Researcher: The target is the CipC-like antibiotic response protein from Mucoromycotina.

Target sequence: MTHHEETYNRLQNIDKANEEEHKSEWTHELLAGAAGFEALHLLNKKKKAEGQEVDHALAKELLAGFASASVDGFVESKGMNWIDKQKAKHHAKEEAEKLYSNETGFQF

Starting nanobody, numbered sequentially along its chain: QLQLVESGGGLVQAGGSMRLSCAASRNIIRMIMGWHRQAPGKQRELVAKIYYKITEYADSVKGRFTISRDNTKNTVYLQMNSLKVEDTAVYYCAADGVYTDKEYWGQGTQVTVSS

Modelled complex:
């Protein structure tokens, strides 16, 4: 299990009832990592479902959209209204691009 | 377990409009939600899907159908405009988690478009 997958699992295990105890572990980096990993997973799920290649420029745009949506989904579902969403979205996009590059070998 | 219940189907004349609803038994914010349809003698096909604000549509319905969601009501909608006879099908609500291929399905609602 990759570091990003471990980060995602940690984030998934936090709920509102334990919010105060987990705030010392919450960082924009943890959220960005989880959302970035999710964005790549969503891209791969789309490619598998459609059975077609997605060029790297389109992949970059899709990853940005998926990363942004994933941050919004985590914040809303976990009640993390204290998060700077713009900062988290920027970092999540960067993480998704890094993960994509590691998977495909293509550098943006 | 996640339970999905479709409603809003029925008979409509060509050119008309109809809205389908899908009520979920629990929070769907982090689910990929979708509508599929199966016409007589055909395979089930994706109509639309939504993950948070990201939407996708089948080419045959693009510009006529709109998928939306209300997370406070755990409900997904399909607004169908400019309906055609070929839109006649059983429409199914579906959900899956981001990381699994496990899918949850409703029992379907019949949509019949008459000329």
């Amino acid at each position: 299990m990759t570091h990003h997958e471990e980060t995602y699992n940690r984030l998934q295990n936090i709920d509102k009832a334990n919010e105060e105890e987990h705030k010392s572990e919450w960082t924009h980096e943890l959220l960005a990592g989880a959302a970035g990993f999710e964005a790549l997973h969503l891209l791969n799920k789309k490619k598998k479902a459609e059975g077609q290649e997605v060029d790297h420029a389109l992949a970059k745009e899709l990853l940005a959209g998926f990363a942004s949506a994933s941050v919004d989904g985590f914040v809303e579902s976990k009640g993390m209204n204290w998060i700077d969403k713009q900062k988290a979205k920027h970092h999540a996009k960067e993480e998704a691009e890094k993960l994509y590059s590691n998977e495909t070998g293509f550098q943006f | 377990q996640l339970q999905l219940v479709e409603s809003g189907g029925g008979l409509v004349q060509a050119g008309g409009s109809m809205r389908l609803s899908c009520a979920a038994s629990r929070n769907i914010i982090r689910m990929i939600m979708g509508w599929h349809r199966q016409a007589p003698g055909k395979q089930r096909e994706l109509v639309a899907k939504i993950y948070y604000k990201i939407t996708e549509y089948a080419d045959s319905v693009k510009g006529r159908f709109t998928i939306s969601r209300d997370n406070t009501k755990n409900t997904v909608y399909l607004q169908m405009n400019s309906l055609k006879v070929e839109d006649t099908a059983v429409y199914y609500c579906a959900a899956d988690g981001v990381y699994t291929d496990k899918e949850y399905w409703g029992q379907g609602t019949q949509v019949t478009v008459s000329s």

Modeller: All structures and effects discussed here are a model's predictions, plausible but not verified by measurement.

Researcher: Tell me if the binder substitutions Y51F and Y99H compromise binding.

Modeller: No, predicted binding is about the same, and the starting sequence remains the working design. In CDR2, F51 still rests against target L42 and A69, but lacks the hydroxyl that hydrogen-bonds to target E38. In CDR3, Y99 lies against target Y8, F37 and H41, while the smaller histidine keeps only Y8. The lost contacts appear dispensable here.

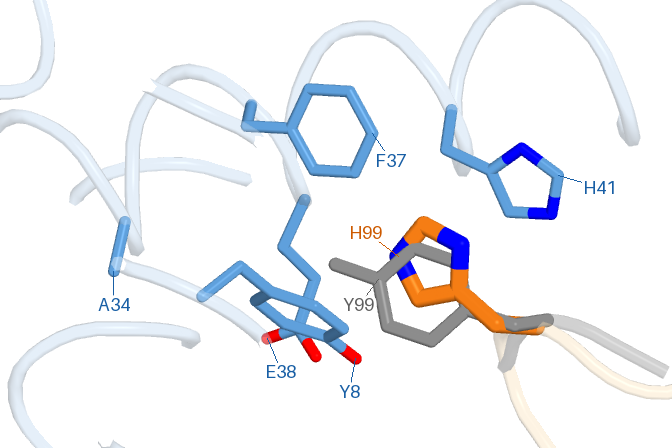
Y99H beside target Y8, F37 and H41, with the old side chain gray, the new one orange and target residues blue. The close-ups each come from a single predicted structure, whose polar contacts are dashed; the discussion ignores those that don't recur across predictions.

Researcher: Should I expect E56L with Y99N to boost binding?

Modeller: No, expect a steep decline. The model cannot place this mutant reliably, so only the old contacts offer clues. Leucine cannot form the salt bridge between CDR2's E56 and target K46, and the small, polar asparagine seems a poor match for the target rings around Y99. Either could be responsible.

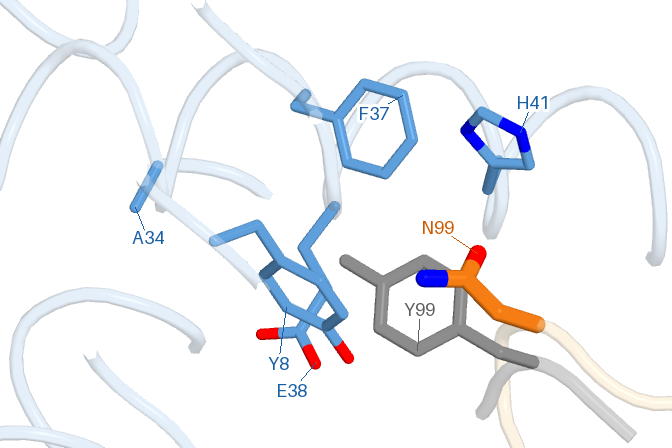
Y99N near target Y8, F37 and H41.

Researcher: Does E56W with D101Y leave binding unchanged?

Modeller: No, predicted binding drops sharply, and no dependable bound structure emerges. Binder E56 pairs with target K46, and D101 in CDR3 with target K45. Bulky, neutral aromatics probably leave these neighboring helix lysines short of negative partners.

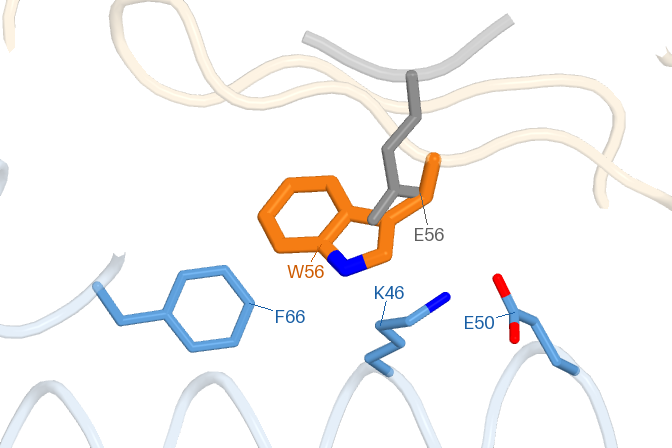
E56W with target K46, E50 and F66.

Researcher: Should I prioritize R30Y with T100I when choosing which binders to make?

Modeller: No, deprioritize it; computed binding falls a long way, and the pose is uncertain. R30 in CDR1 forms a salt bridge with target E38, hydrogen-bonds to Y8 and lies along G73, F74 and S77. Tyrosine lacks its charge and flexibility. T100 in CDR3 bonds to target K45 through its backbone, which isoleucine could in principle do too, so I suspect R30Y more.

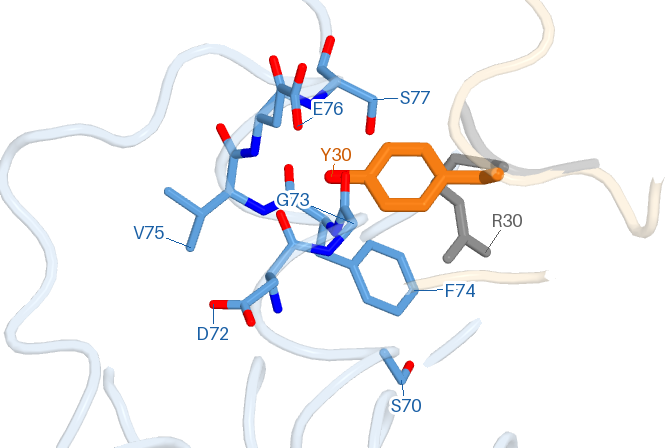
R30Y laid onto the earlier design's pose, near target G73, F74 and S77.

Researcher: What is the net effect of putting I29H and Y99L into the working design?

Modeller: Essentially none is predicted, so neither is kept. I29 in CDR1 touches target G73, E76 and S77, whereas histidine reaches only S77. L99 retains the tyrosine's contacts with target Y8, F37 and H41, suggesting that a nonpolar side chain can serve there without a ring.

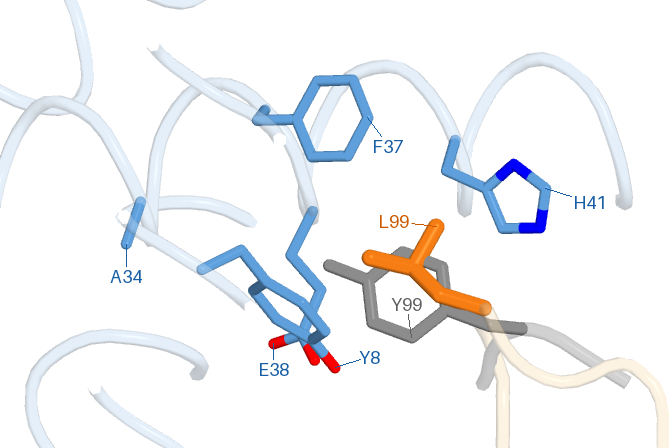
Y99L beside target Y8, F37 and H41.

Researcher: Is binding preserved in the mutant with I32W and Y99H?

Modeller: No, it is predicted to be reduced, with no trustworthy placement on the target. I32 in CDR1 sits against target L42 and K45, where tryptophan may be too large. Y99H is tolerated alongside Y51F, which points toward I32W without isolating it.

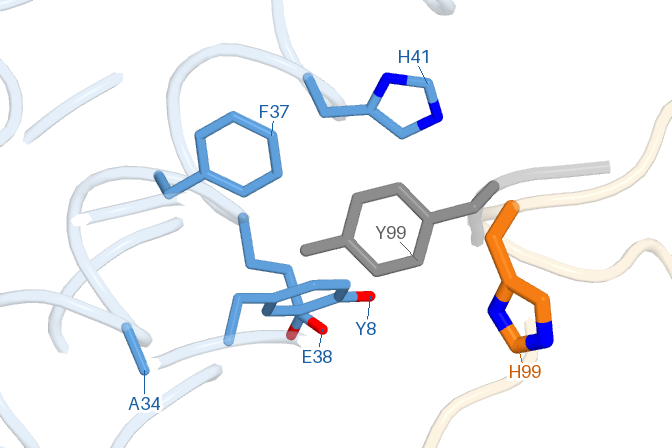
Y99H with target Y8, F37, E38 and H41.

Researcher: Tell me if Y52Q with D96L compromises binding.

Modeller: It doesn't; it greatly strengthens predicted binding, and this mutant becomes the working design. Y52 in CDR2 covers target A69, D72 and G73 and hydrogen-bonds to E76, while glutamine touches only A69. In CDR3, L96 trades a salt bridge with target K45 for packing against it. Elsewhere, binder V98 gains a backbone hydrogen bond to target K45, and binder Y99 a hydrogen bond to target E38. The local losses do not explain the gain, though CDR3 may be settling more favorably.

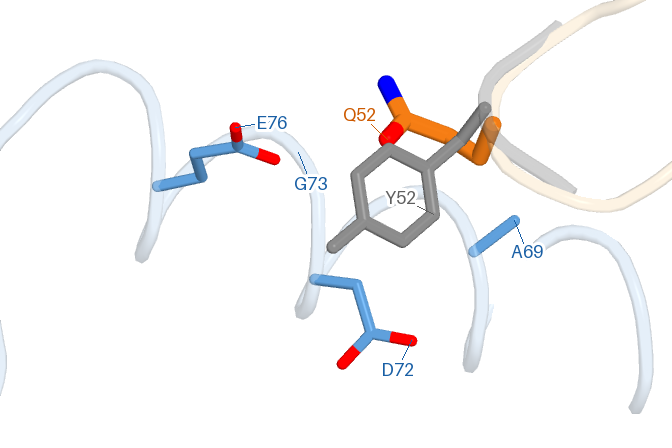
Y52Q near target A69, D72, G73 and E76.

Researcher: Should I expect a boost from I32M with V98N?

Modeller: No, expect a large decline. I32's contact with target K45 gives way to a methionine that only grazes L42. N98 keeps the valine's contact with target L42 and backbone bond to H41, but loses E38 and the bond to K45, which binder G97 now makes. Binder Y99 also lets go of target E38, and binder I54 of target A69. A polar amide may suit the surface beside L42 poorly, but either substitution could loosen the fit.

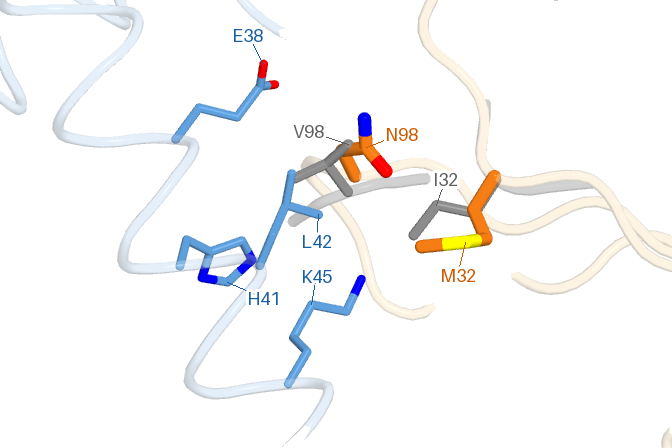
V98N and I32M with target E38, H41, L42 and K45.

Researcher: Does I32L with Y99V leave binding unchanged?

Modeller: No, modelled binding goes up, and both join the working design. V99 still meets target Y8, F37, E38 and H41, without the tyrosine's hydrogen bond to E38. L32 brushes target K45 more lightly than isoleucine does, and binder Y51 gains contact with target S70. Backbone bonds from binder V98 to target H41 and binder T100 to target K45 disappear. A compact valine may fit the helix more easily, though the contacts give no clear explanation.

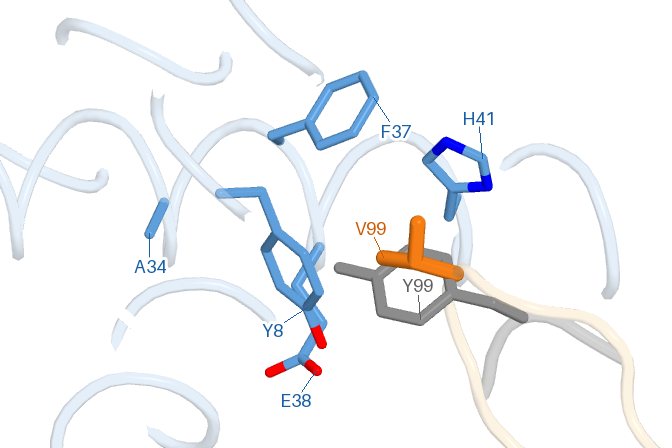
Y99V beside target Y8, F37, E38 and H41.

Researcher: Should I prioritize L32E with Q52H?

Modeller: No, deprioritize it; predicted binding falls heavily. H52 keeps target A69 and adds packing and a hydrogen bond with D72, which hardly accounts for a loss. E32 exchanges a faint contact with target K45 for one with L42. Placing a charge beside that leucine, with no salt bridge to repay the loss of water, is a plausible cost.

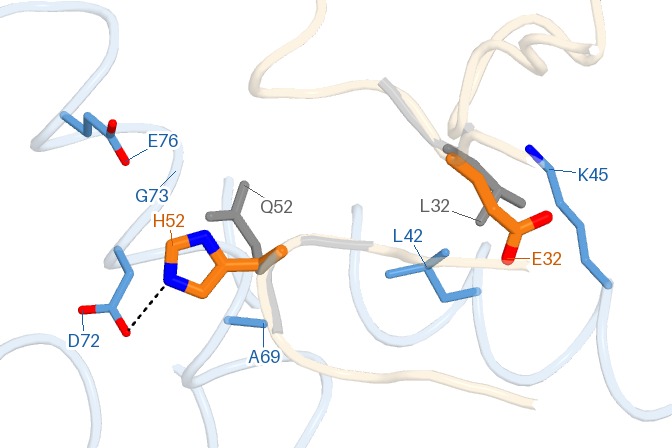
Q52H and L32E with target L42, K45, A69 and D72.

Researcher: What is the net effect of Q52M with L96D?

Modeller: A net gain in predicted binding, and both are carried forward. Where glutamine meets only target A69, methionine extends across A69, D72 and G73. Its flexible, nonpolar chain probably suits the shallow surface that alanine and glycine leave on a helix. The restored D96 packs against target K45 and recovers the salt bridge, while binder R30 loses target S77. Since position 96 changes in opposite directions in improved mutants, its own contribution is unclear.

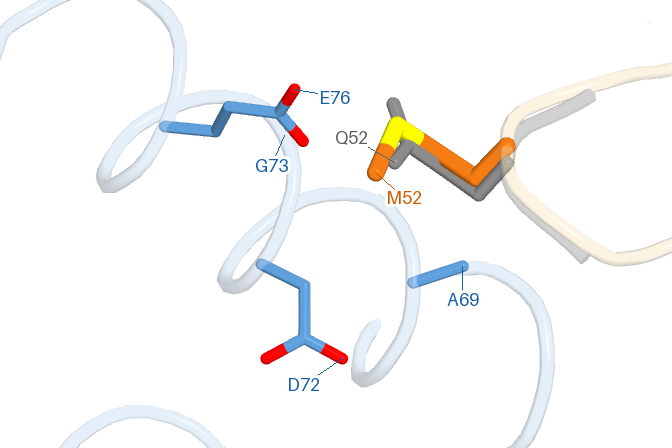
Q52M near target A69, D72 and G73.

Researcher: Is binding preserved with I29T and Y51N?

Modeller: No, it is much reduced in the prediction. Y51 hydrogen-bonds to target E38 and spans E38, L42, A69 and S70, whereas the short asparagine merely skims L42 and F66. T29 keeps target S77 but loses G73 and E76. Binder M52 also loses target D72, and binder V99 target E38. A new salt bridge from binder K53 to target D72 does not make up for this. Removing the ring that spans the helices probably matters.

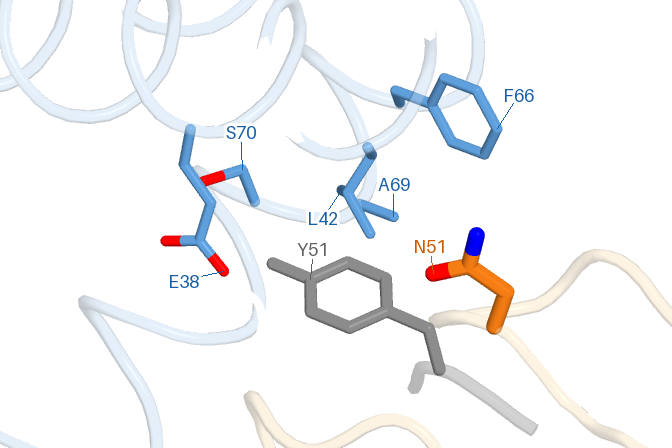
Y51N among target E38, L42, F66, A69 and S70.

Researcher: Tell me if I29G with V98I compromises binding.

Modeller: Yes, computed binding is compromised. I98 retains target E38 and L42 and adds packing and a backbone bond with K45, while binder R30 regains target S77. But G29 has no side chain to cover target G73, E76 and S77, and binder framework residue N71 loses its hydrogen bond to E76. Those losses seem to outweigh the gains.

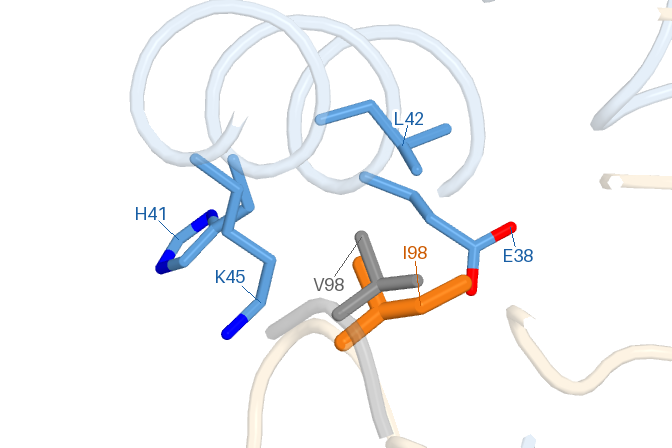
V98I beside target E38, H41, L42 and K45.

Researcher: Should I expect R30Y with V98Q to boost binding?

Modeller: No, expect a severe decline, with no reliable pose to inspect. Tyrosine cannot replace R30's salt bridge to target E38, and glutamine puts a polar group where V98 meets target E38 and L42. R30Y fares badly with different companions, which supports a need for arginine without proving it.

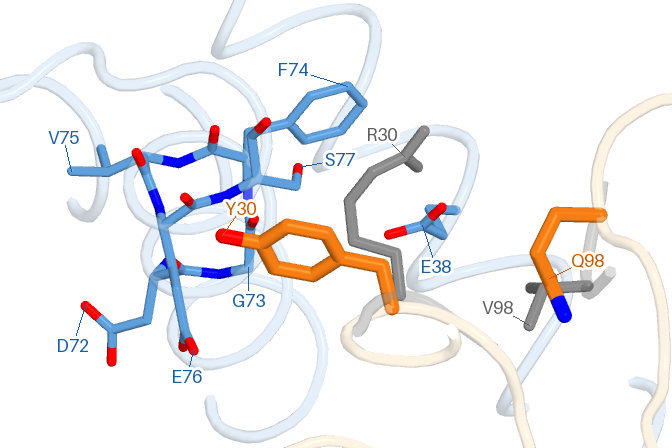
R30Y and V98Q laid onto the earlier design's pose, with target E38, G73 and F74.

Researcher: Does Y51F with E56R leave binding unchanged?

Modeller: No, predicted binding goes down. F51 holds target L42, A69 and S70 but loses E38, including the hydrogen bond. E56 pairs with target K46 while lying near the like-charged E50; arginine reverses this, pairing with E50 while pressing against the positive K46. Y51F is tolerated earlier, so the reversal may be the cost, although the hydroxyl could matter more in this working design.

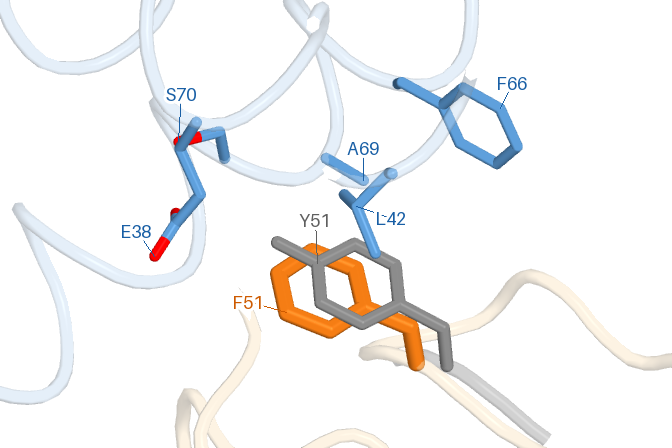
Y51F near target E38, L42, A69 and S70.

Researcher: Should I prioritize L32H with Y51G?

Modeller: No, expected binding falls steeply, and the model finds no convincing bound arrangement. Glycine removes the whole side chain with which Y51 reaches target E38, L42, A69 and S70, probably leaving a gap. Histidine adds a polar ring where L32 lightly meets target K45, which may contribute.

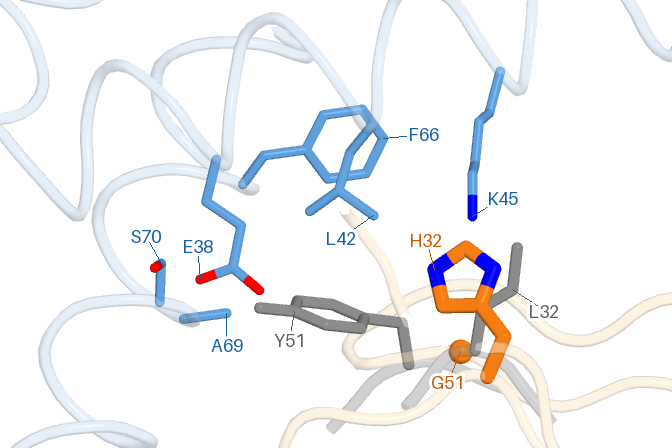
Y51G and L32H with target E38, L42, K45, A69 and S70.

Researcher: What is the net effect of L32A with M52L?

Modeller: A large net loss in predicted binding. A32 gives up the light touch on target K45 and makes no lasting contact. L52 keeps target A69 and G73 but misses D72. Binder I29 also loses target G73, and binder Y51 loses target A69 and S70. These wider losses suggest that one or both substituted positions help seat their neighbors.

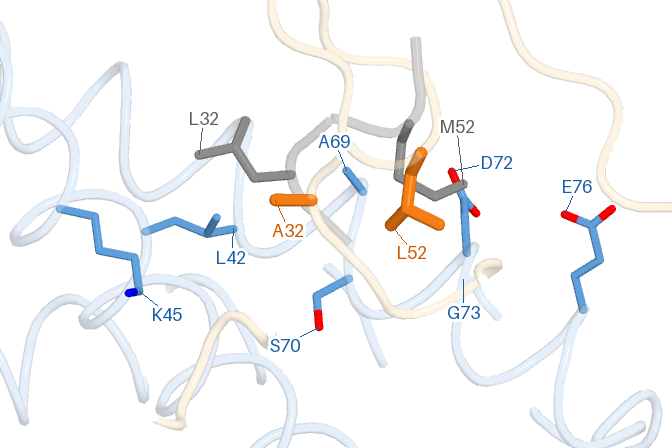
M52L and L32A with target K45, A69, D72 and G73.

Researcher: Which design comes out best overall?

Modeller: The one carrying I32L, Y52M and Y99V relative to the start, with position 96 back to aspartate. Its interface is confidently modelled, and its predicted binding is far better than the starting design's.

Its sequence is: QLQLVESGGGLVQAGGSMRLSCAASRNIIRMLMGWHRQAPGKQRELVAKIYMKITEYADSVKGRFTISRDNTKNTVYLQMNSLKVEDTAVYYCAADGVVTDKEYWGQGTQVTVSS

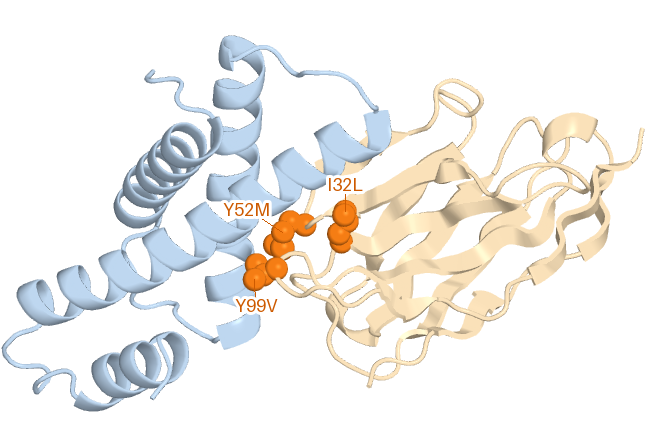
The whole final complex, with the target pale blue, the binder pale orange and side chains that differ from the start as orange spheres.

Researcher: What does this target want from a binder?

Modeller: The predictions favor nonpolar packing across its helices, flanked by matching charges. Binder position 51 suits an aromatic ring over target L42 and A69, preferably tyrosine to reach E38. Flexible M52 suits target A69, D72 and G73, with binder I29 and I54 covering nearby surface. Compact valines at binder 98 and 99 suit the target stretch from F37 to L42, and binder 32 does best with leucine or isoleucine despite little direct contact. The favored charges are binder R30 against target E38, binder E56 against target K46 and, less certainly, binder D96 against target K45.

The predictions argue against shrinking binder 51, stripping the side chain from 29, replacing the charges at 30 or 56, putting polar amides at 98, or making 32 tiny, bulky or charged. Because the substitutions come in pairs, each of these preferences is an inference.